Interviewer: The target is the Activator of Hsp90 ATPase homologue 1/2-like C-terminal domain-containing protein from Roseobacteraceae.

Target sequence: MTDTIIQKSIYLRATKAEVWDYLTKPDKLAIWFHKPKVALADGQDYAMFGTESGDKLMWGKVNEARPHDYLEYTFTIAPMGDATSTVKWTLEDVAGGTRLSLEHSGLPQGADAFGLTLALDKGWDEHLGRMRSDVHAE

Starting nanobody: EVQLLESGGGEVQPGGSLRLSCAASGFTVSDYAMHWYRQAPGKQREWVSTILGRGETLYAESVKGRFTISRDNAKNTLYLQMSSLRAEDTAVYYCARTRDLFFADAVWGQGTLVTVKP

Designer: Every structure here is modelled, and every binding outcome is predicted rather than measured.

Interviewer: Assess whether Leu101→Arg, in the binder's CDR3 loop, damages binding.

Designer: It does; predicted binding suffers badly. Leucine rests against target Ile77 and Ala119, whereas arginine leaves the binder with no reliable placement. That nonpolar patch probably cannot accommodate a long, charged side chain.

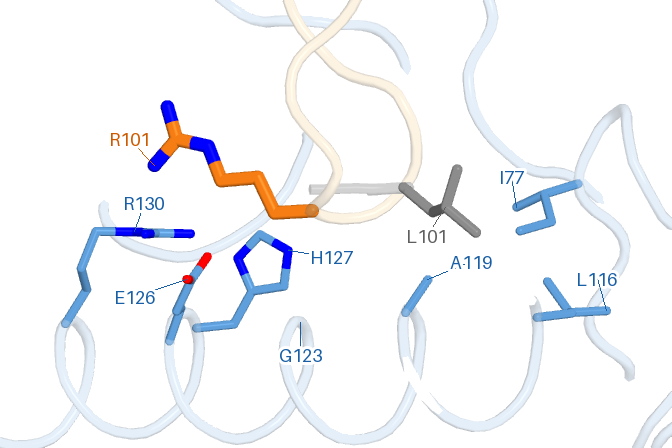
Leu101→Arg near target Ile77 and Ala119, with the old side chain gray, the new one orange and target residues blue. In every panel, a dashed line is a polar contact in that particular model; the discussion ignores those that don't recur across predictions.

Interviewer: How does Arg99→Tyr, also in CDR3, fare against the parent, our best design so far?

Designer: About equally in the prediction, so arginine stays. Tyrosine keeps the contact with target Glu126, adds Lys122 and removes a positive charge near Arg130, apparently without net benefit.

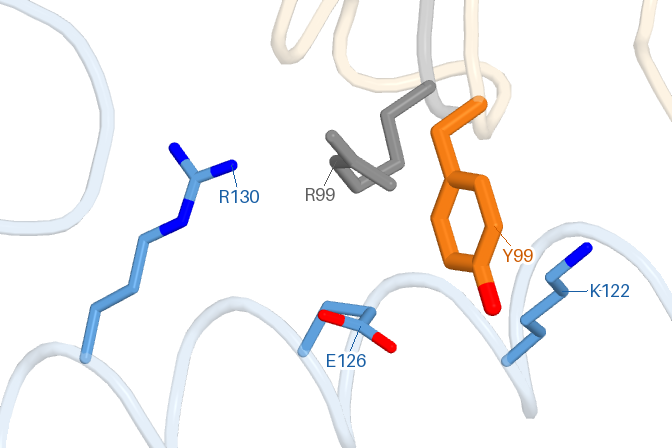
Arg99→Tyr beside target Lys122, Glu126 and Arg130.

Interviewer: Is Asp100→Asn, next door, an improvement or a regression?

Designer: A predicted improvement, and it becomes the parent. Aspartate puts a negative charge near the target's acidic Glu126. Neutral asparagine hydrogen-bonds to that residue while keeping the Gly123 contact and His127 hydrogen bond, plausibly turning repulsion into attraction.

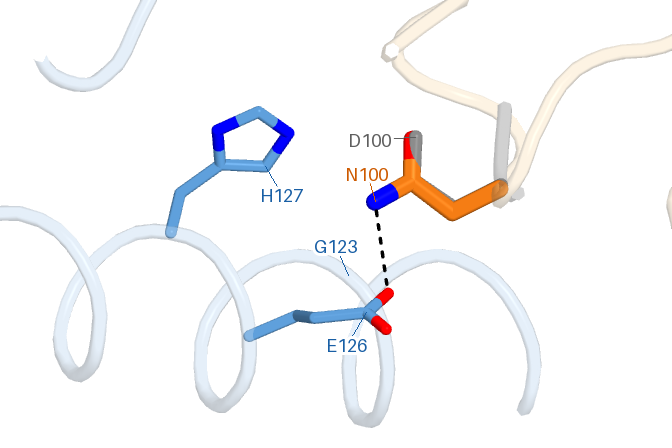
Asp100→Asn beside target Gly123, Glu126 and His127.

Interviewer: Rank Asn100→Ala against the parent: which binds more strongly?

Designer: The parent, by a wide predicted margin. Alanine cannot make the hydrogen bonds to target Glu126 and His127, and only grazes Gly123 and Glu126. Neutrality alone seems insufficient here.

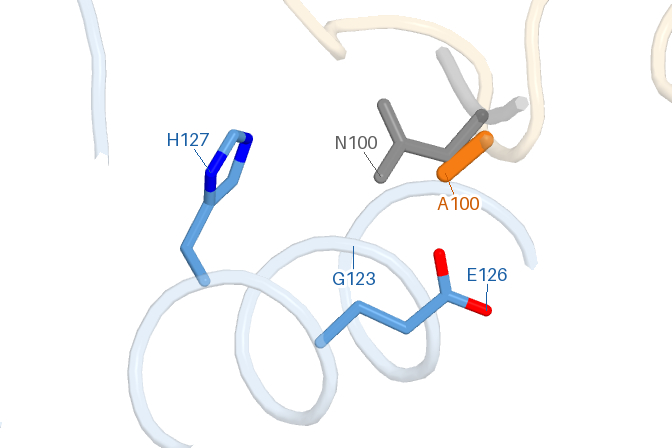
Asn100→Ala beside target Gly123, Glu126 and His127.

Interviewer: Does Arg99→Glu reduce binding?

Designer: Yes, predicted binding falls sharply, even though glutamate forms a salt bridge with target Arg130. The contact with target Glu126 disappears, and an acid may be unwelcome near it, but the contacts don't fully explain the loss.

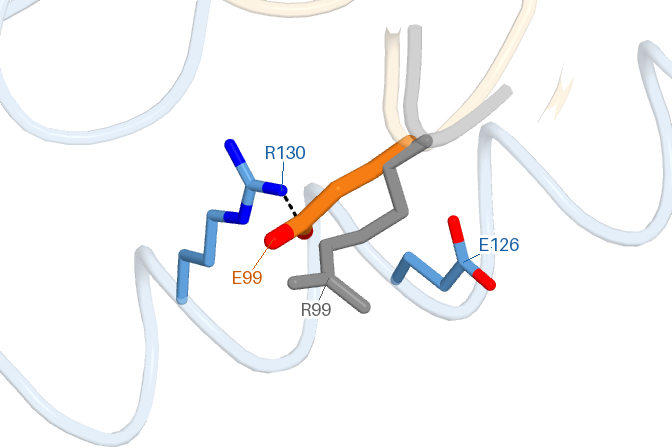
Arg99→Glu with target Glu126 and Arg130.

Interviewer: Assess whether Ala106→Leu, further along CDR3, damages binding.

Designer: It doesn't; predicted binding improves, and the change is kept. Alanine has no lasting contact, while leucine brushes target Ser53 and Leu57. Binder Phe102 also gains target Met58, and binder Phe103 gains target Ile77, so the loop may sit more snugly.

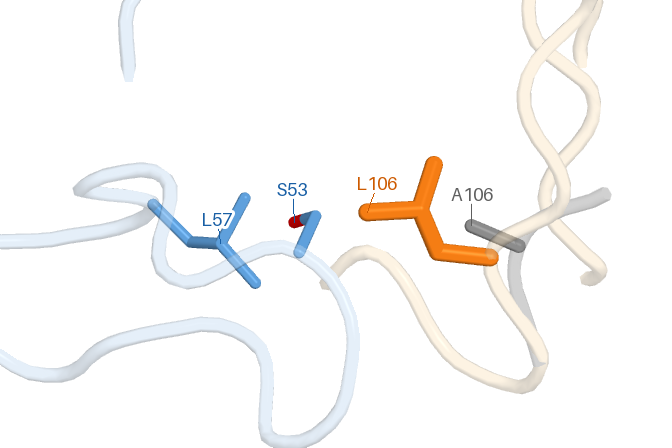
Ala106→Leu near target Ser53 and Leu57.

Interviewer: Briefly, how does Leu106→Thr fare against the parent?

Designer: It fares worse in the model. The light contacts with target Ser53 and Leu57 go, and binder Leu101 loses target Pro79. Threonine, like alanine, is probably too short to reach.

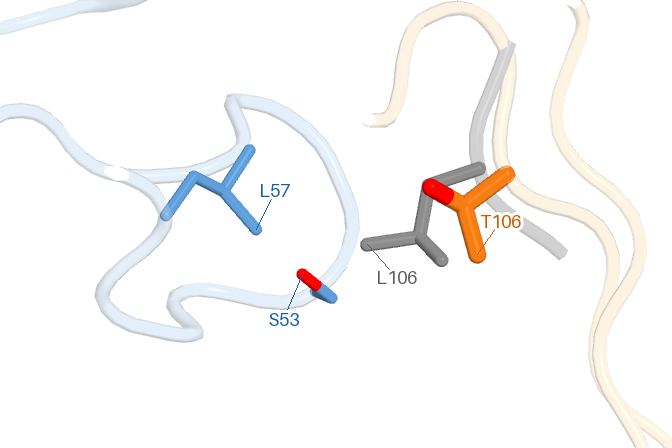
Leu106→Thr near target Ser53 and Leu57.

Interviewer: Is Phe102→Ile, in the middle of CDR3, an improvement or a regression?

Designer: A predicted regression. Phenylalanine nestles among target Phe33, Met58, Phe75, Ile77, Leu120, Gly123, Trp124 and His127. Isoleucine retains the backbone hydrogen bond to target His34 but packs against only Phe75, Ile77 and Leu120, suggesting that its shorter, branched shape underfills the pocket.

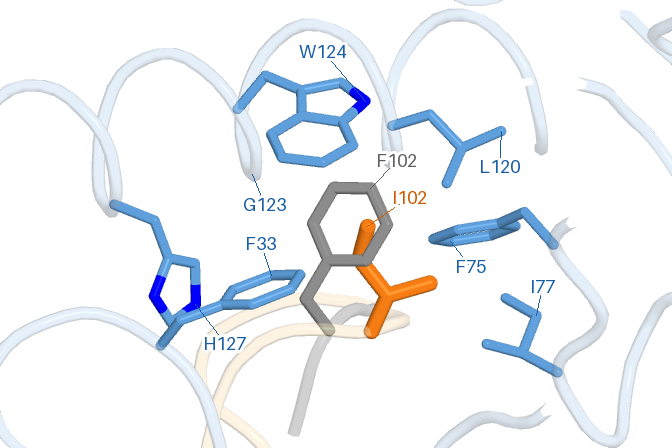
Phe102→Ile among target Phe33, Phe75, Leu120 and Trp124.

Interviewer: Rank Phe102→Met against the parent: which binds more strongly?

Designer: Neither; their predictions look equivalent, so phenylalanine stays. Methionine reaches most of the same pocket, including target Phe33 and Trp124, and adds a backbone hydrogen bond to His127. A flexible, nonpolar chain can apparently stand in for the ring.

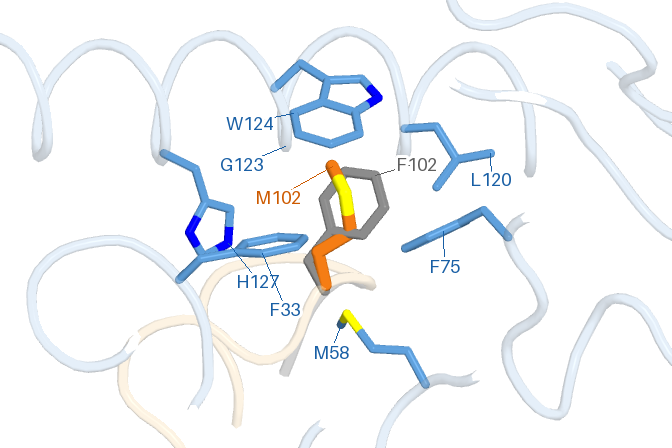
Phe102→Met among target Phe33, Phe75, Trp124 and His127.

Interviewer: Does Leu101→Phe reduce binding?

Designer: Yes, the predicted drop is large. In this parent, leucine fits against target Pro79, Leu116, Ala119 and Leu120, while phenylalanine merely skims Ala119. The salt bridge from binder Arg45 to target Asp55 also goes. Shape seems to matter here as well as hydrophobicity.

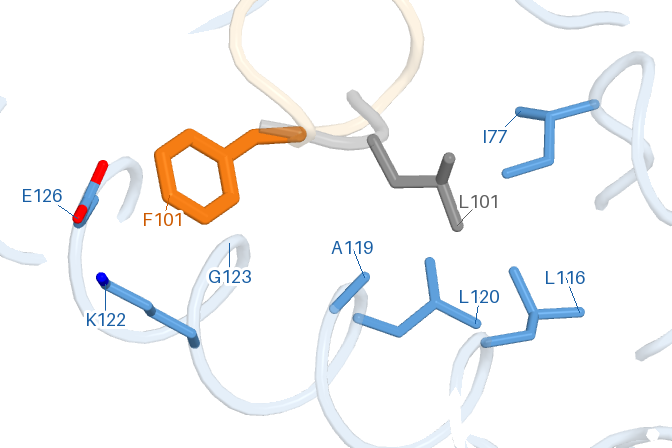
Leu101→Phe near target Leu116, Ala119 and Leu120.

Interviewer: Assess whether Phe102→His damages binding.

Designer: It does; modelled binding suffers greatly. Histidine keeps most pocket contacts and even hydrogen-bonds to target Trp124, though it loses Met58 and Ile77. Methionine loses those without harm, so the likelier cost is burying a polar ring in oily surroundings.

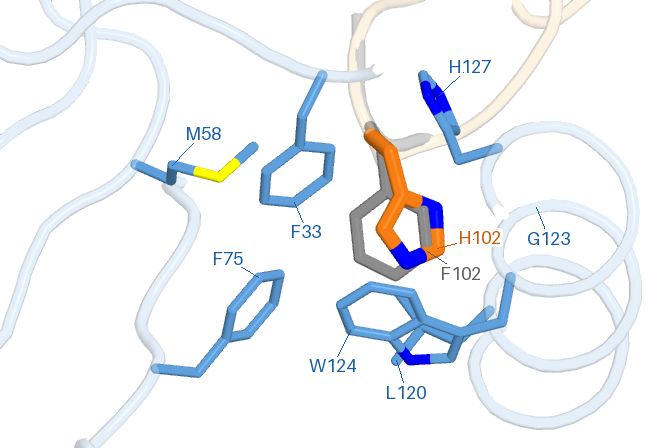
Phe102→His among target Phe33, Met58, Phe75 and Trp124.

Interviewer: How does Asp105→Glu, in CDR3, fare against the parent?

Designer: Far worse, by prediction. Aspartate forms a salt bridge with target Arg130, which glutamate hardly contacts. Binder Arg45 also loses its bridge to target Asp55. With the charge unchanged, the extra length presumably upsets the geometry.

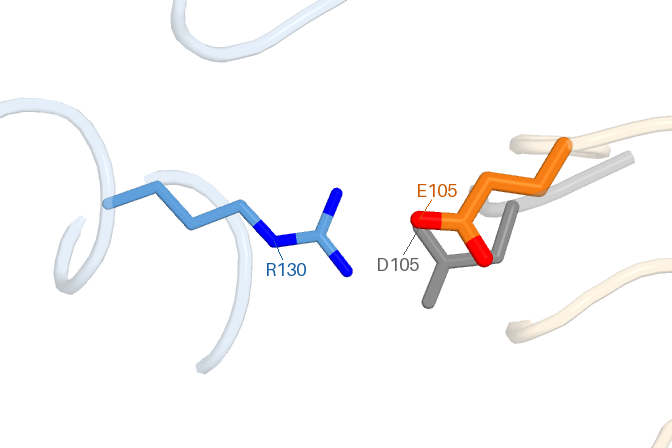
Asp105→Glu beside target Arg130.

Interviewer: Is Asn100→Gly an improvement or a regression?

Designer: A large predicted regression, with no dependable bound arrangement. Glycine removes the side chain that bonds to target Glu126 and His127, and may also loosen the loop.

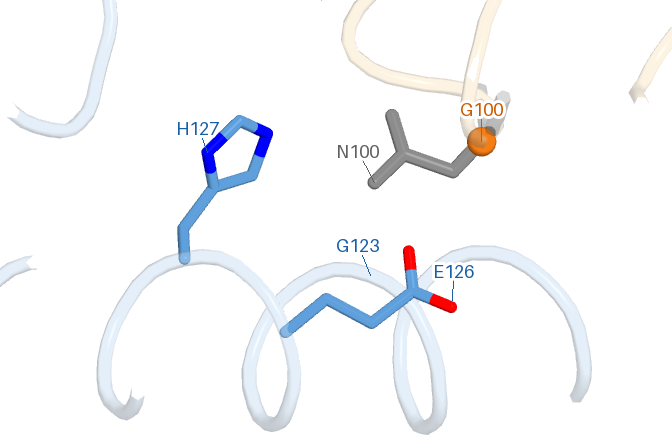
Asn100→Gly with target Gly123, Glu126 and His127.

Interviewer: Rank Leu58→Tyr, in CDR2, against the parent.

Designer: The variant is predicted to bind more strongly and becomes the parent. Tyrosine preserves leucine's contact with target Pro79 and adds a hydrogen bond to the backbone of Leu116. Its ring seems to do the packing while its hydroxyl supplies an anchor.

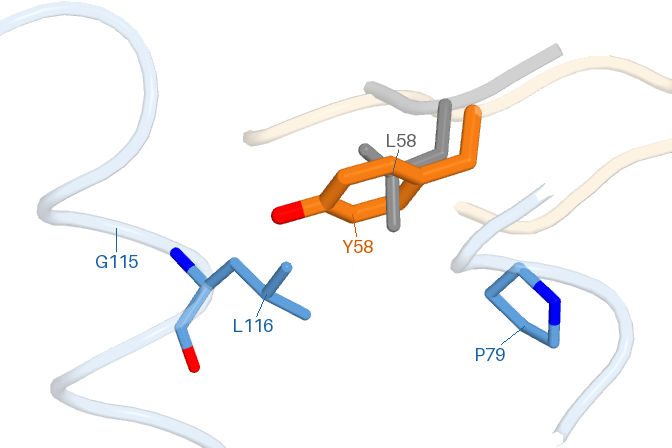
Leu58→Tyr near target Pro79, Gly115 and Leu116.

Interviewer: Does Phe102→Trp reduce binding?

Designer: Yes, severely in the prediction. Phenylalanine fits among target Phe33, Phe75 and Trp124, but with tryptophan no convincing complex emerges. The double ring is probably too large for the pocket.

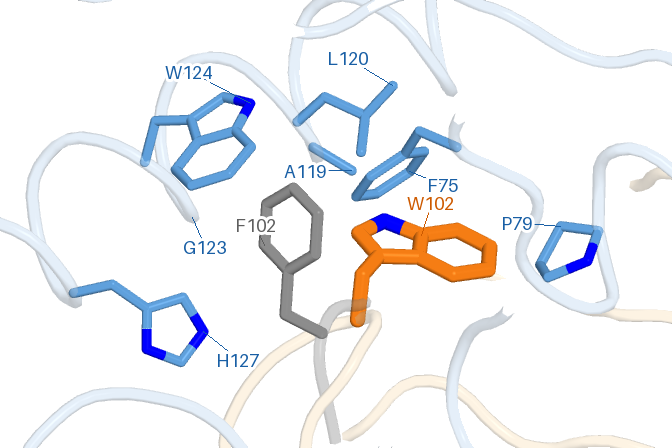
Phe102→Trp with target Phe75, Leu120, Trp124 and His127.

Interviewer: Assess whether Glu56→Phe, in CDR2, damages binding.

Designer: It does; computed binding suffers. Either side chain lies against target Gly115. Binder Leu52 and Tyr58 gain contacts while binder Leu101 loses target Pro79, a mixed picture that offers no clear cause.

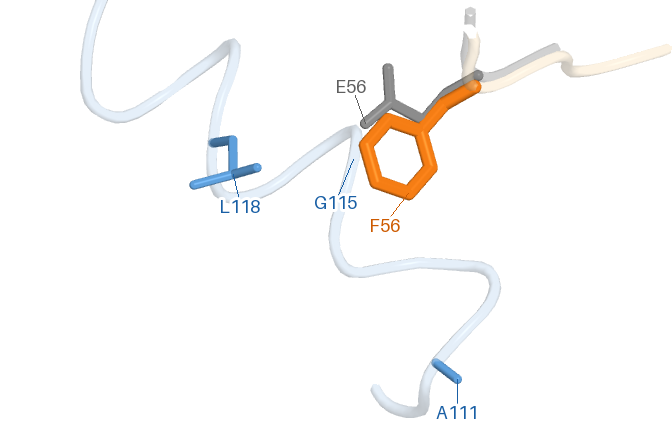
Glu56→Phe near target Ala111, Gly115 and Leu118.

Interviewer: How does Thr98→Ser, early in CDR3, fare against the parent?

Designer: It fares better in the model and is carried forward. Neither residue consistently touches the target. Binder Leu106 settles against target Leu57 while binder Phe103 leaves target Ile77, so the benefit may come indirectly, through the loop's shape.

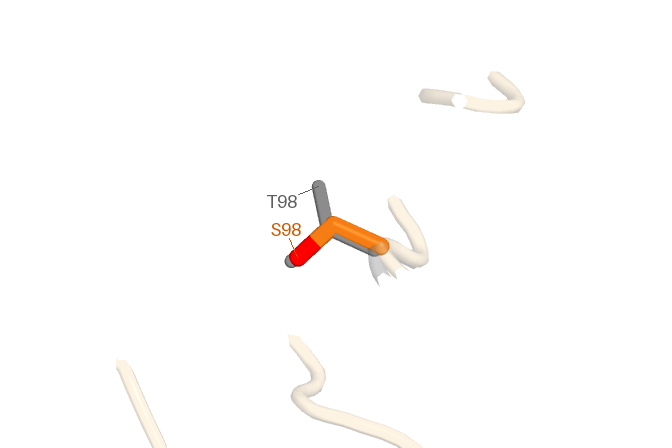
Thr98→Ser, with no target residue near enough to draw.

Interviewer: Is Asp105→Phe an improvement or a regression?

Designer: A large predicted regression. Phenylalanine lies against target Arg130 but cannot form aspartate's salt bridge. Binder Phe102 and Leu106 also lose target Met58 and Leu57, respectively. Packing seems a poor substitute for that charge pair.

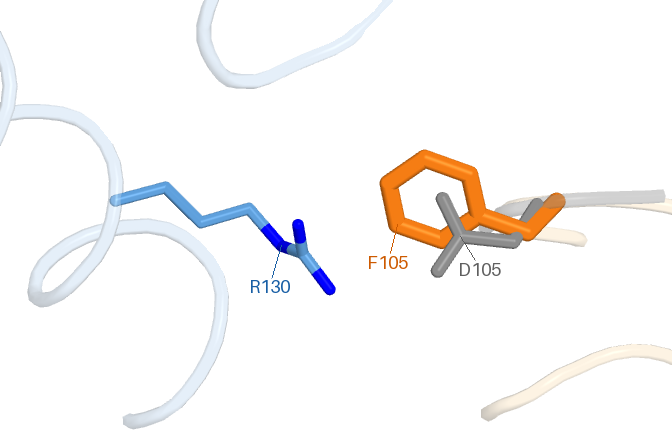
Asp105→Phe beside target Arg130.

Interviewer: Which design is best overall?

Designer: The one combining Leu58→Tyr, Thr98→Ser, Asp100→Asn and Ala106→Leu. Its predicted binding is far better than the starting nanobody's, and its interface is modelled with confidence.

Final sequence: EVQLLESGGGEVQPGGSLRLSCAASGFTVSDYAMHWYRQAPGKQREWVSTILGRGETYYAESVKGRFTISRDNAKNTLYLQMSSLRAEDTAVYYCARSRNLFFADLVWGQGTLVTVKP

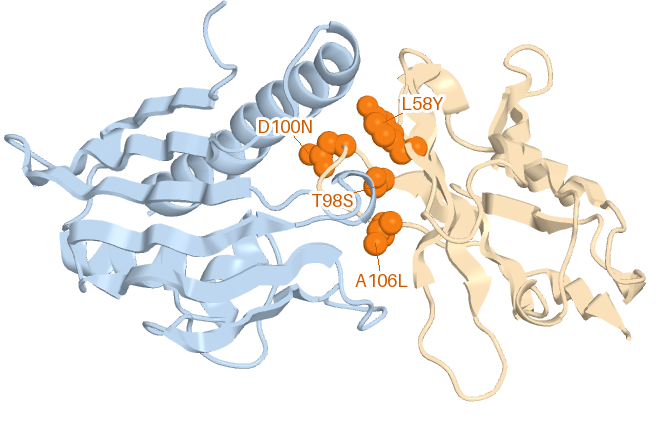
The final complex, with the target pale blue, the binder pale orange and side chains that differ from the start as orange spheres.

Interviewer: What does this target want from a binder?

Designer: The predictions favor a closely fitted, nonpolar center in CDR3. That means leucine at binder position 101, and phenylalanine or methionine at 102 to fill the pocket lined by target Phe33, Phe75, Leu120 and Trp124. Along the adjoining target helix, they favor precise polar partners: binder Asn100 for target Glu126 and His127, and binder Asp105 for target Arg130.

Around that center, they prefer tyrosine at binder position 58 for packing and hydrogen bonding, leucine at 106 for reach, and serine over threonine at 98. The framework also takes part in the model, with binder Arg45 pairing with target Asp55 and binder Trp47 covering target Ala78 and Pro79, though no variant tests those positions.

On the binder, the predictions argue against arginine or phenylalanine at 101; a short branched, polar or oversized side chain at 102; and a tiny residue at 100. They also disfavor acids at 99 and 100, phenylalanine at 56, and replacing Asp105 with either an aromatic ring or a longer acid.